# Designing a minibinder for a GFA family protein

The target is a GFA family protein from Oceanospirillum sediminis: MPLHGRCLCGQVHYQILKPIDRVYHCHCETCRKAHGSAFSSVAAVAEDAMVISGTEYLSRYESSPGKWRYFCRHCGTQVYARRSEARHYILRLGSLDTELDFPEQEHIWLSDKASWYELHRQCPEYQQSGP

The starting binder is: GLTPAERRIYERIAAFLEQAEVMAEEAKTPLNALLFLDALQDAYNDDARAIREEGADHPLVAEELERLRQFVERLRERIRQ

Structure prediction before any mutation:
Amino acid sequence: MPLHGRCLCGQVHYQILKPIDRVYHCHCETCRKAHGSAFSSVAAVAEDAMVISGTEYLSRYESSPGKWRYFCRHCGTQVYARRSEARHYILRLGSLDTELDFPEQEHIWLSDKASWYELHRQCPEYQQSGP
Amino acid sequence: GLTPAERRIYERIAAFLEQAEVMAEEAKTPLNALLFLDALQDAYNDDARAIREEGADHPLVAEELERLRQFVERLRERIRQ
């Protein structure tokens, strides 16, 4: 079955026709700032495996020469990045709705990890808002 | 000697390079190798930016950044084959 994802407002949405079997959780400064979060979770998707609708609602930012980060201009959701000559997308998994079945995954660039985020330390957990 | 900023940047690049070949080998498919290559290119650009913004001009820092650039190019060539 295809994987499905969308931006928060739904105007940008996509199907992925092949499985995702490897994920990076990137803690670099650029990823943290681009996503407003502790890290960015990403996977590569071949161009011919990605069917995207609502691309007229995407805006983009060139974060380094030749690398463009695409986001919905209405709701801000980061959807994918792409390099100028690439035949693949770097998908932002925060936009994915379909659950993945145990992909291989690694945290990378931990030297830039946010000081306010703890990777391996247990914290109080709540199924909804705290006490 | 290195300034604190120069030492921080140097050590960050060096630590990454120590692990980079193992990480590249773990990316068993061309697509997953391209995913890792994207992460490497981001790392290079972030370090180059930090060097410019913080004035980290020491030759040892520049040499280490060049080693990262060379690793990026070697990985790109490996994926093309």

All structures and binding effects described here are computed predictions, not measurements.

1. Q: Binder R12 rests against target S111 and forms a salt bridge with target D112, while binder N45 hydrogen-bonds to target S64. What do R12K and N45H do together? A: The modelled interaction stays about the same, so the starting binder remains the parent sequence, on which the next candidate is built. K12 keeps the salt bridge without the S111 contact, and H45 touches S64 without the hydrogen bond. Keeping the positive charge may be enough at position 12.

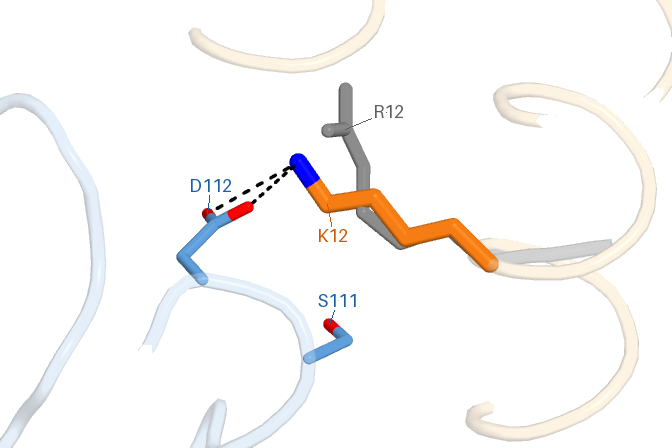
Binder mutation R12K beside target S111 and D112, with the old side chain gray, the new one orange and target residues blue. Throughout, dashed lines are the polar contacts of just the one model drawn; only those that persist from model to model count as bonds in the text.

2. Q: On the binder's second helix, L31 touches target A44, V45 and H88, and L35 nestles among target R22, Y24, V42, A43, A44 and I90. How does a candidate with L31I and L35T fare? A: It is far less likely to bind, by the model, and is dropped. I31 trades H88 for target A46. T35 hydrogen-bonds to the A44 backbone but no longer reaches R22 or I90. Small, polar threonine probably fills this largely nonpolar patch poorly, though either mutation could contribute.

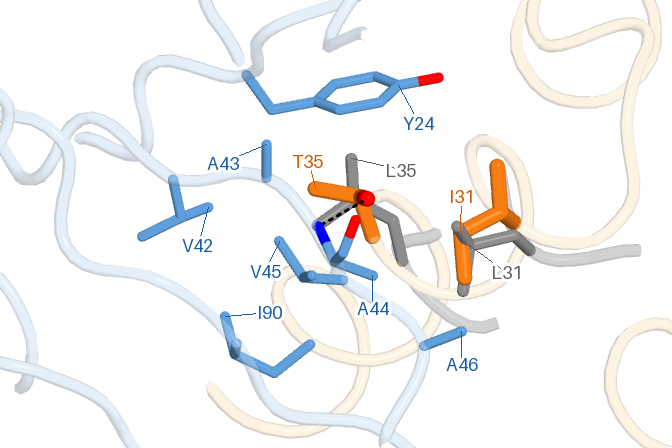
Binder mutations L35T and L31I with target Y24, V42, A43, A44, V45, A46 and I90.

3. Q: Binder D42 forms salt bridges with target K67, R69 and R83, and binder N45 meets target S64. What follows from D42Y with N45T? A: The modelled interaction gets much weaker, and the parent sequence stands. The candidate cannot be placed reliably on the target, so its contacts are unknown. Removing an acid from a positively charged cluster is a likely cause, although N45T may share the blame.

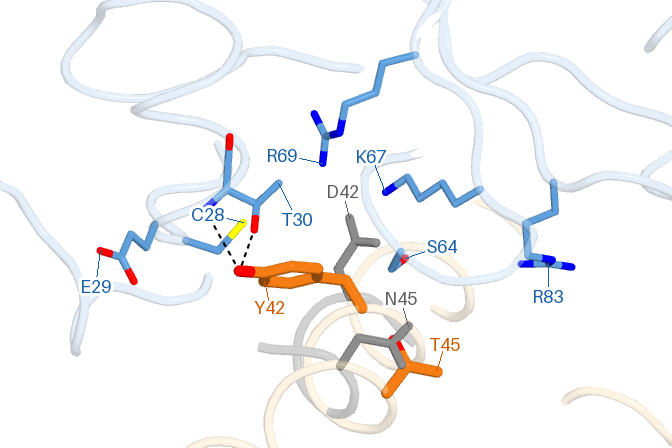
Binder mutations D42Y and N45T with target residues including S64, K67, R69 and R83.

4. Q: Binder D38 pairs with the charges of target K67 and R83, has a backbone hydrogen bond with R83 and touches target I90. What happens with D38M alone? A: By the model, binding becomes far less likely, and the mutation is discarded. No trustworthy arrangement of the complex emerges. Methionine could in principle suit I90, but it cannot form salt bridges, which suggests that charge matters more here.

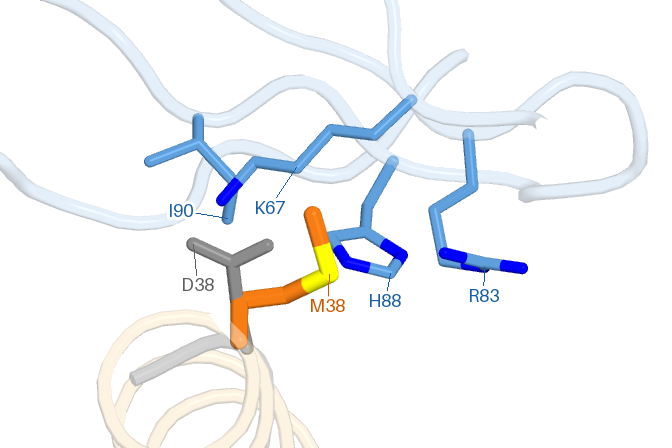
Binder mutation D38M with target K67, R83, H88 and I90.

5. Q: What does D42S do, putting serine in place of the binder aspartate that bridges to target K67, R69 and R83? A: It makes the modelled interaction much weaker and is not kept. S42 hydrogen-bonds to K67 and R83, but the salt bridges at this position vanish. Binder Q41 also loses its hydrogen bond to R83, and binder L35 and N45 lose packing against target V42 and S64, respectively. Neutral hydrogen bonds appear to be a poor substitute for a negative charge in this cluster.

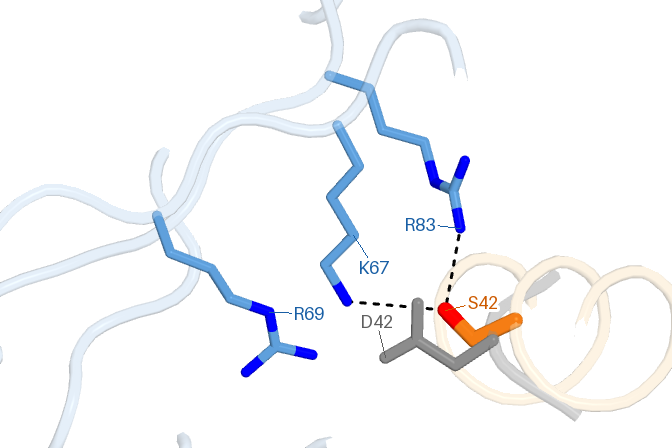
Binder mutation D42S with target K67, R69 and R83.

6. Q: Binder L35 fills the patch around target V42 and I90, and its neighbor F36 leans on target Y24. What comes of L35M with F36I? A: This candidate is far less likely to bind, by the model, so the parent sequence stays. M35 retains Y24, V42 and I90 but loses target R22, A43 and A44, while I36 only grazes Y24. Hydrogen bonds from binder E26 to target R22 and from binder N32 to target D21 also disappear. Both new residues are hydrophobic, so shape probably matters too, though their effects cannot be separated.

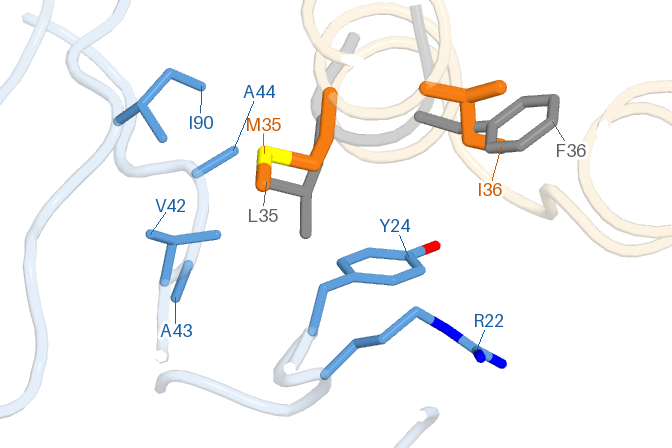
Binder mutations L35M and F36I with target R22, Y24, V42, A43, A44 and I90.

7. Q: Binder A43 sits against target W109. How does the larger side chain of A43H affect things? A: Predicted binding is essentially unchanged, and alanine stays. H43 still touches W109, while binder Q41 loses its hydrogen bond to target R83. There seems to be room for a ring here, but no clear reward for one.

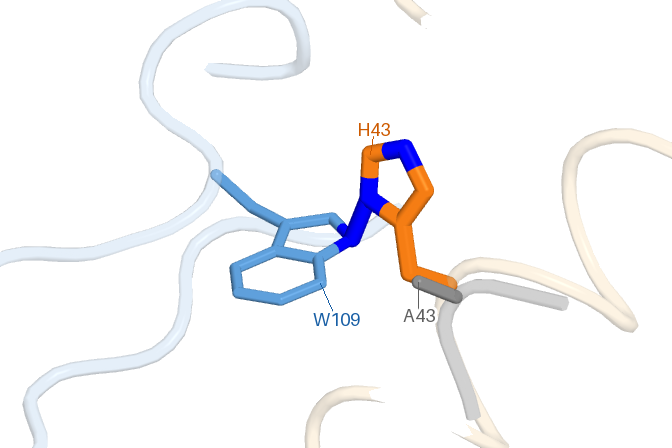
Binder mutation A43H with target W109.

8. Q: Binder L35 contacts target R22 as well as Y24, V42, A43, A44 and I90. What is the effect of L35D? A: The modelled interaction gets far weaker, and leucine is retained. The prediction offers no dependable placement from which to read contacts. Even with an arginine nearby, burying a charge against mostly nonpolar residues is probably costly, as is giving up leucine's packing.

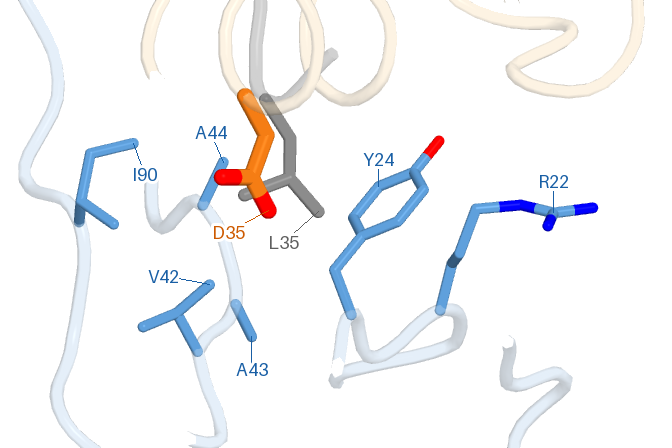
Binder mutation L35D with target R22, Y24, V42, A43, A44 and I90.

9. Q: On the binder's first helix, F16 lies against target W109. What happens when F16I replaces its ring with a branched side chain? A: The candidate is more likely to bind, by the model, and becomes the parent sequence. I16 keeps the contact, binder L40 now touches W109 too, and binder A39 gains a backbone hydrogen bond to it. Binder Q41 loses its hydrogen bond to target R83. The smaller residue may let the second helix settle closer to the tryptophan.

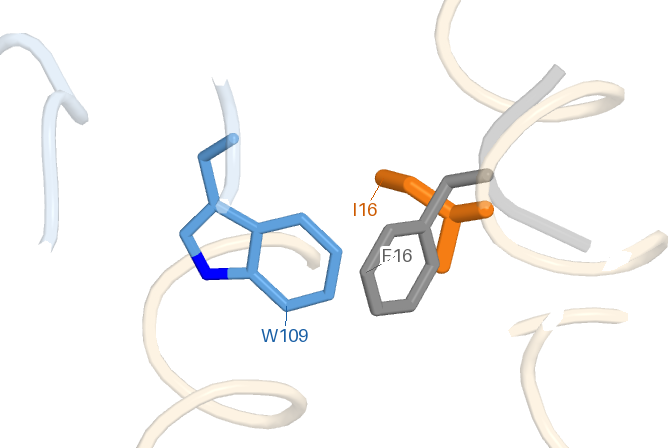
Binder mutation F16I with target W109.

10. Q: Binder E26 has a backbone hydrogen bond with target R22, and binder D38 forms salt bridges with target K67 and R83. Where do E26L and D38V lead? A: They lead to a much weaker modelled interaction, and neither is kept. The binder's position is too uncertain to assign contacts. E26L may contribute, but the resemblance to D38M points to the missing acid at position 38.

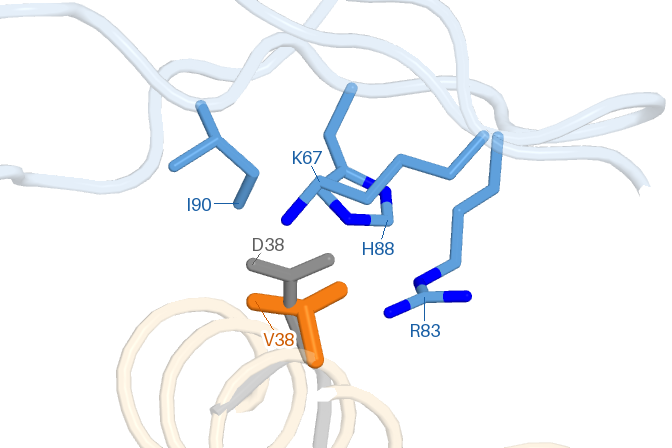
Binder mutation D38V, laid onto the parent sequence's pose, with target K67, R83, H88 and I90.

11. Q: Binder A14 has no consistent contact with the target, while binder Q41 rests against target R83. What do A14S and Q41E bring? A: The modelled interaction gets stronger, and both join the parent sequence. E41 adds a salt bridge to R83, a plausible source of the gain, although S14, still without a steady partner, could act indirectly. Binder Q19 now touches target I108 and hydrogen-bonds to the backbone of target H107 and W109. Meanwhile, binder E26 and N32 lose their hydrogen bonds to target R22 and D21.

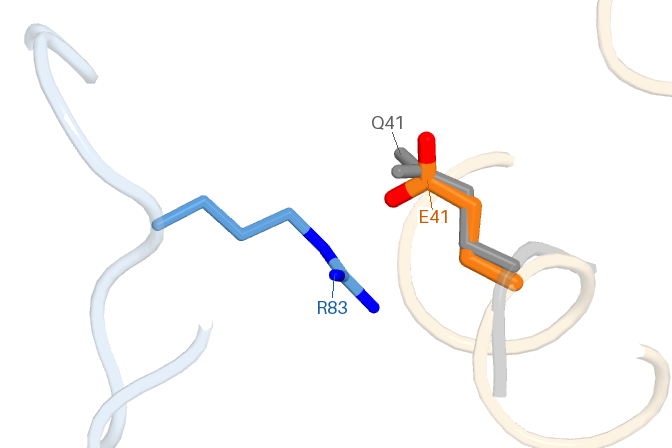
Binder mutation Q41E with target R83.

12. Q: Binder M23 now lies against target Y24, I108 and W109. How does M23L compare? A: The candidate is about as likely to bind, by the model, and methionine stays. L23 keeps the same partners and also reaches target E106. Either hydrophobic side chain seems able to cover this surface.

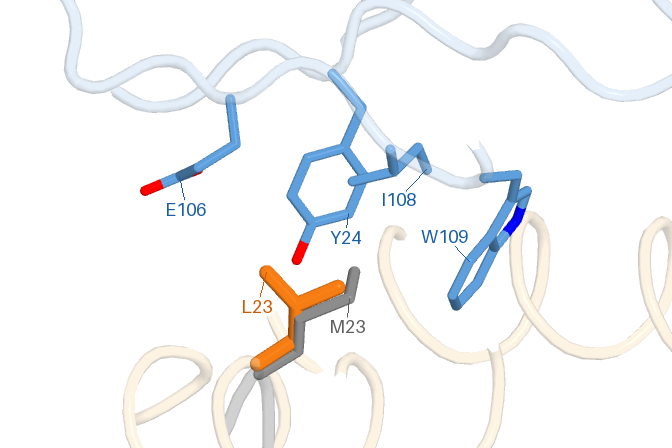
Binder mutation M23L with target Y24, E106, I108 and W109.

13. Q: Neither E18 on the binder's first helix nor D47 on its second touches the target steadily. What results from E18A with D47K? A: Binding becomes more likely, by the model, and this candidate is the new parent sequence. K47 forms a salt bridge with target D112, while A18 finds no regular partner. Binder R12 gains a hydrogen bond to the backbone of target S111, and binder D46 trades one to the backbone of target E29 for close contact with that like-charged residue. Reversing the charge near D112 probably helps, though E18A may play a part.

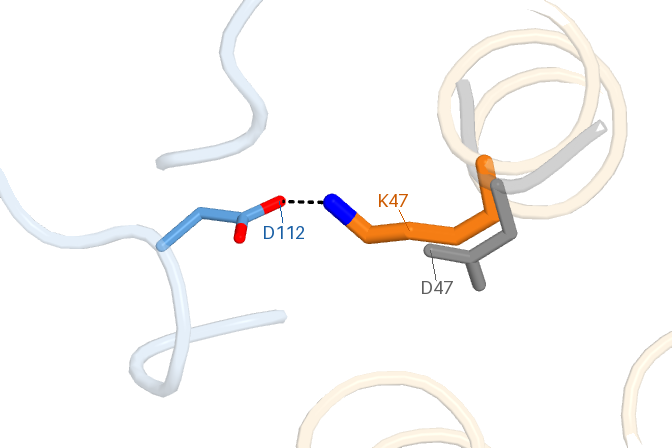
Binder mutation D47K with target D112.

14. Q: Binder E41 touches target R83 and forms a salt bridge with it. What does shortening the side chain through E41D do? A: The modelled interaction holds about level, and the parent sequence keeps glutamate. D41 preserves both the contact and the salt bridge, suggesting that either acid can reach the arginine.

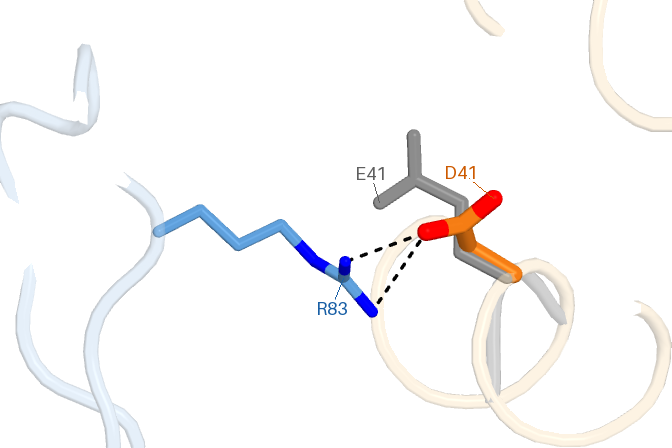
Binder mutation E41D with target R83.

15. Q: Binder I16 touches target W109, while L75, on the binder's third helix, has no lasting target contact. How do I16F and L75Y turn out? A: The modelled interaction gets weaker, and both are set aside. F16 still meets W109 and Y75 remains without a steady partner, but binder Q19 loses its contact with target I108 and its hydrogen bonds to the backbone of target H107 and W109. Taken with candidate 9, this suggests that phenylalanine crowds the area, though an effect of L75Y cannot be excluded.

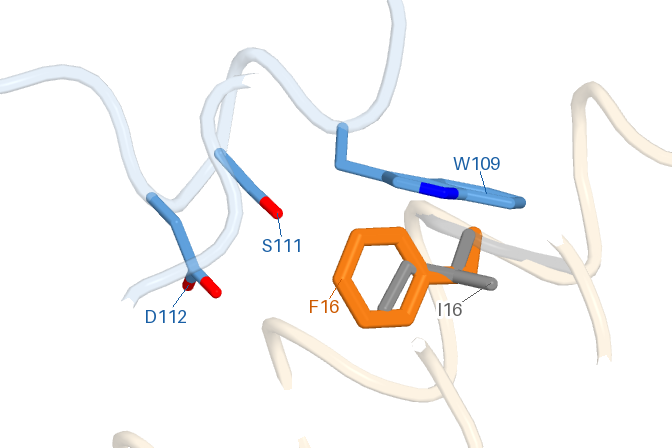
Binder mutation I16F with target W109, S111 and D112.

16. Q: Binder L34 leans against target H88. What happens when L34E puts a charge there? A: By the model, the likelihood of binding hardly moves, and leucine stays. E34 still touches H88, as binder L31 now does, while binder M23 and A39 lose contact with target W109 and Y24, respectively. Position 34 may be more open to water than position 35, which would explain its tolerance of an acid.

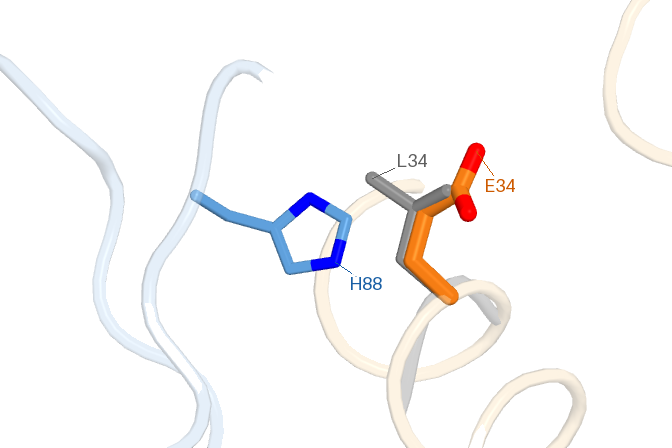
Binder mutation L34E with target H88.

The best design overall is candidate 13, which carries A14S, F16I, E18A, Q41E and D47K. By the model, it is far more likely to bind than the starting binder, and its interface is predicted with confidence.

Its sequence is: GLTPAERRIYERISAILAQAEVMAEEAKTPLNALLFLDALEDAYNDKARAIREEGADHPLVAEELERLRQFVERLRERIRQ

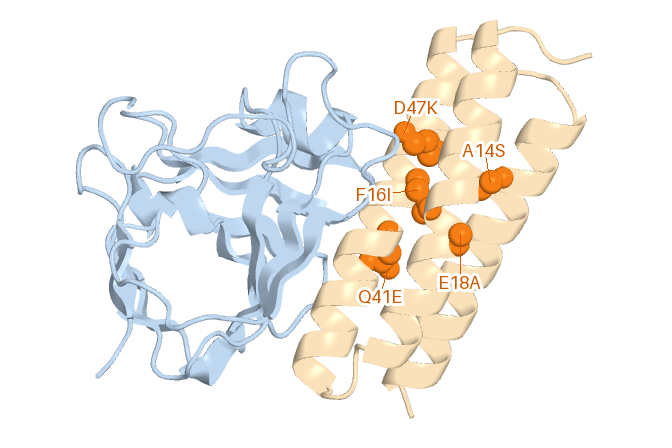
The whole final complex, with the target pale blue, the binder pale orange and side chains that differ from the start as orange spheres.

The predictions favor a binder whose second helix presents acids to target K67, R69 and R83: aspartate at positions 38 and 42, and either acid at 41. They also favor leucine at binder position 35, filling the patch around target Y24, V42 and I90, with binder L31 and F36 alongside. Around target I108 and W109, the preferred binder residues are isoleucine at 16 and methionine or leucine at 23, with Q19 free to hydrogen-bond to the target backbone. Positive side chains at binder positions 12 and 47 complement target D112, while positions 34 and 43 allow some variation.

The changes to avoid, according to the predictions, are removing the charge at binder position 38 or 42, making position 35 polar or charged, reshaping the hydrophobic pair at 35 and 36, and placing phenylalanine at 16.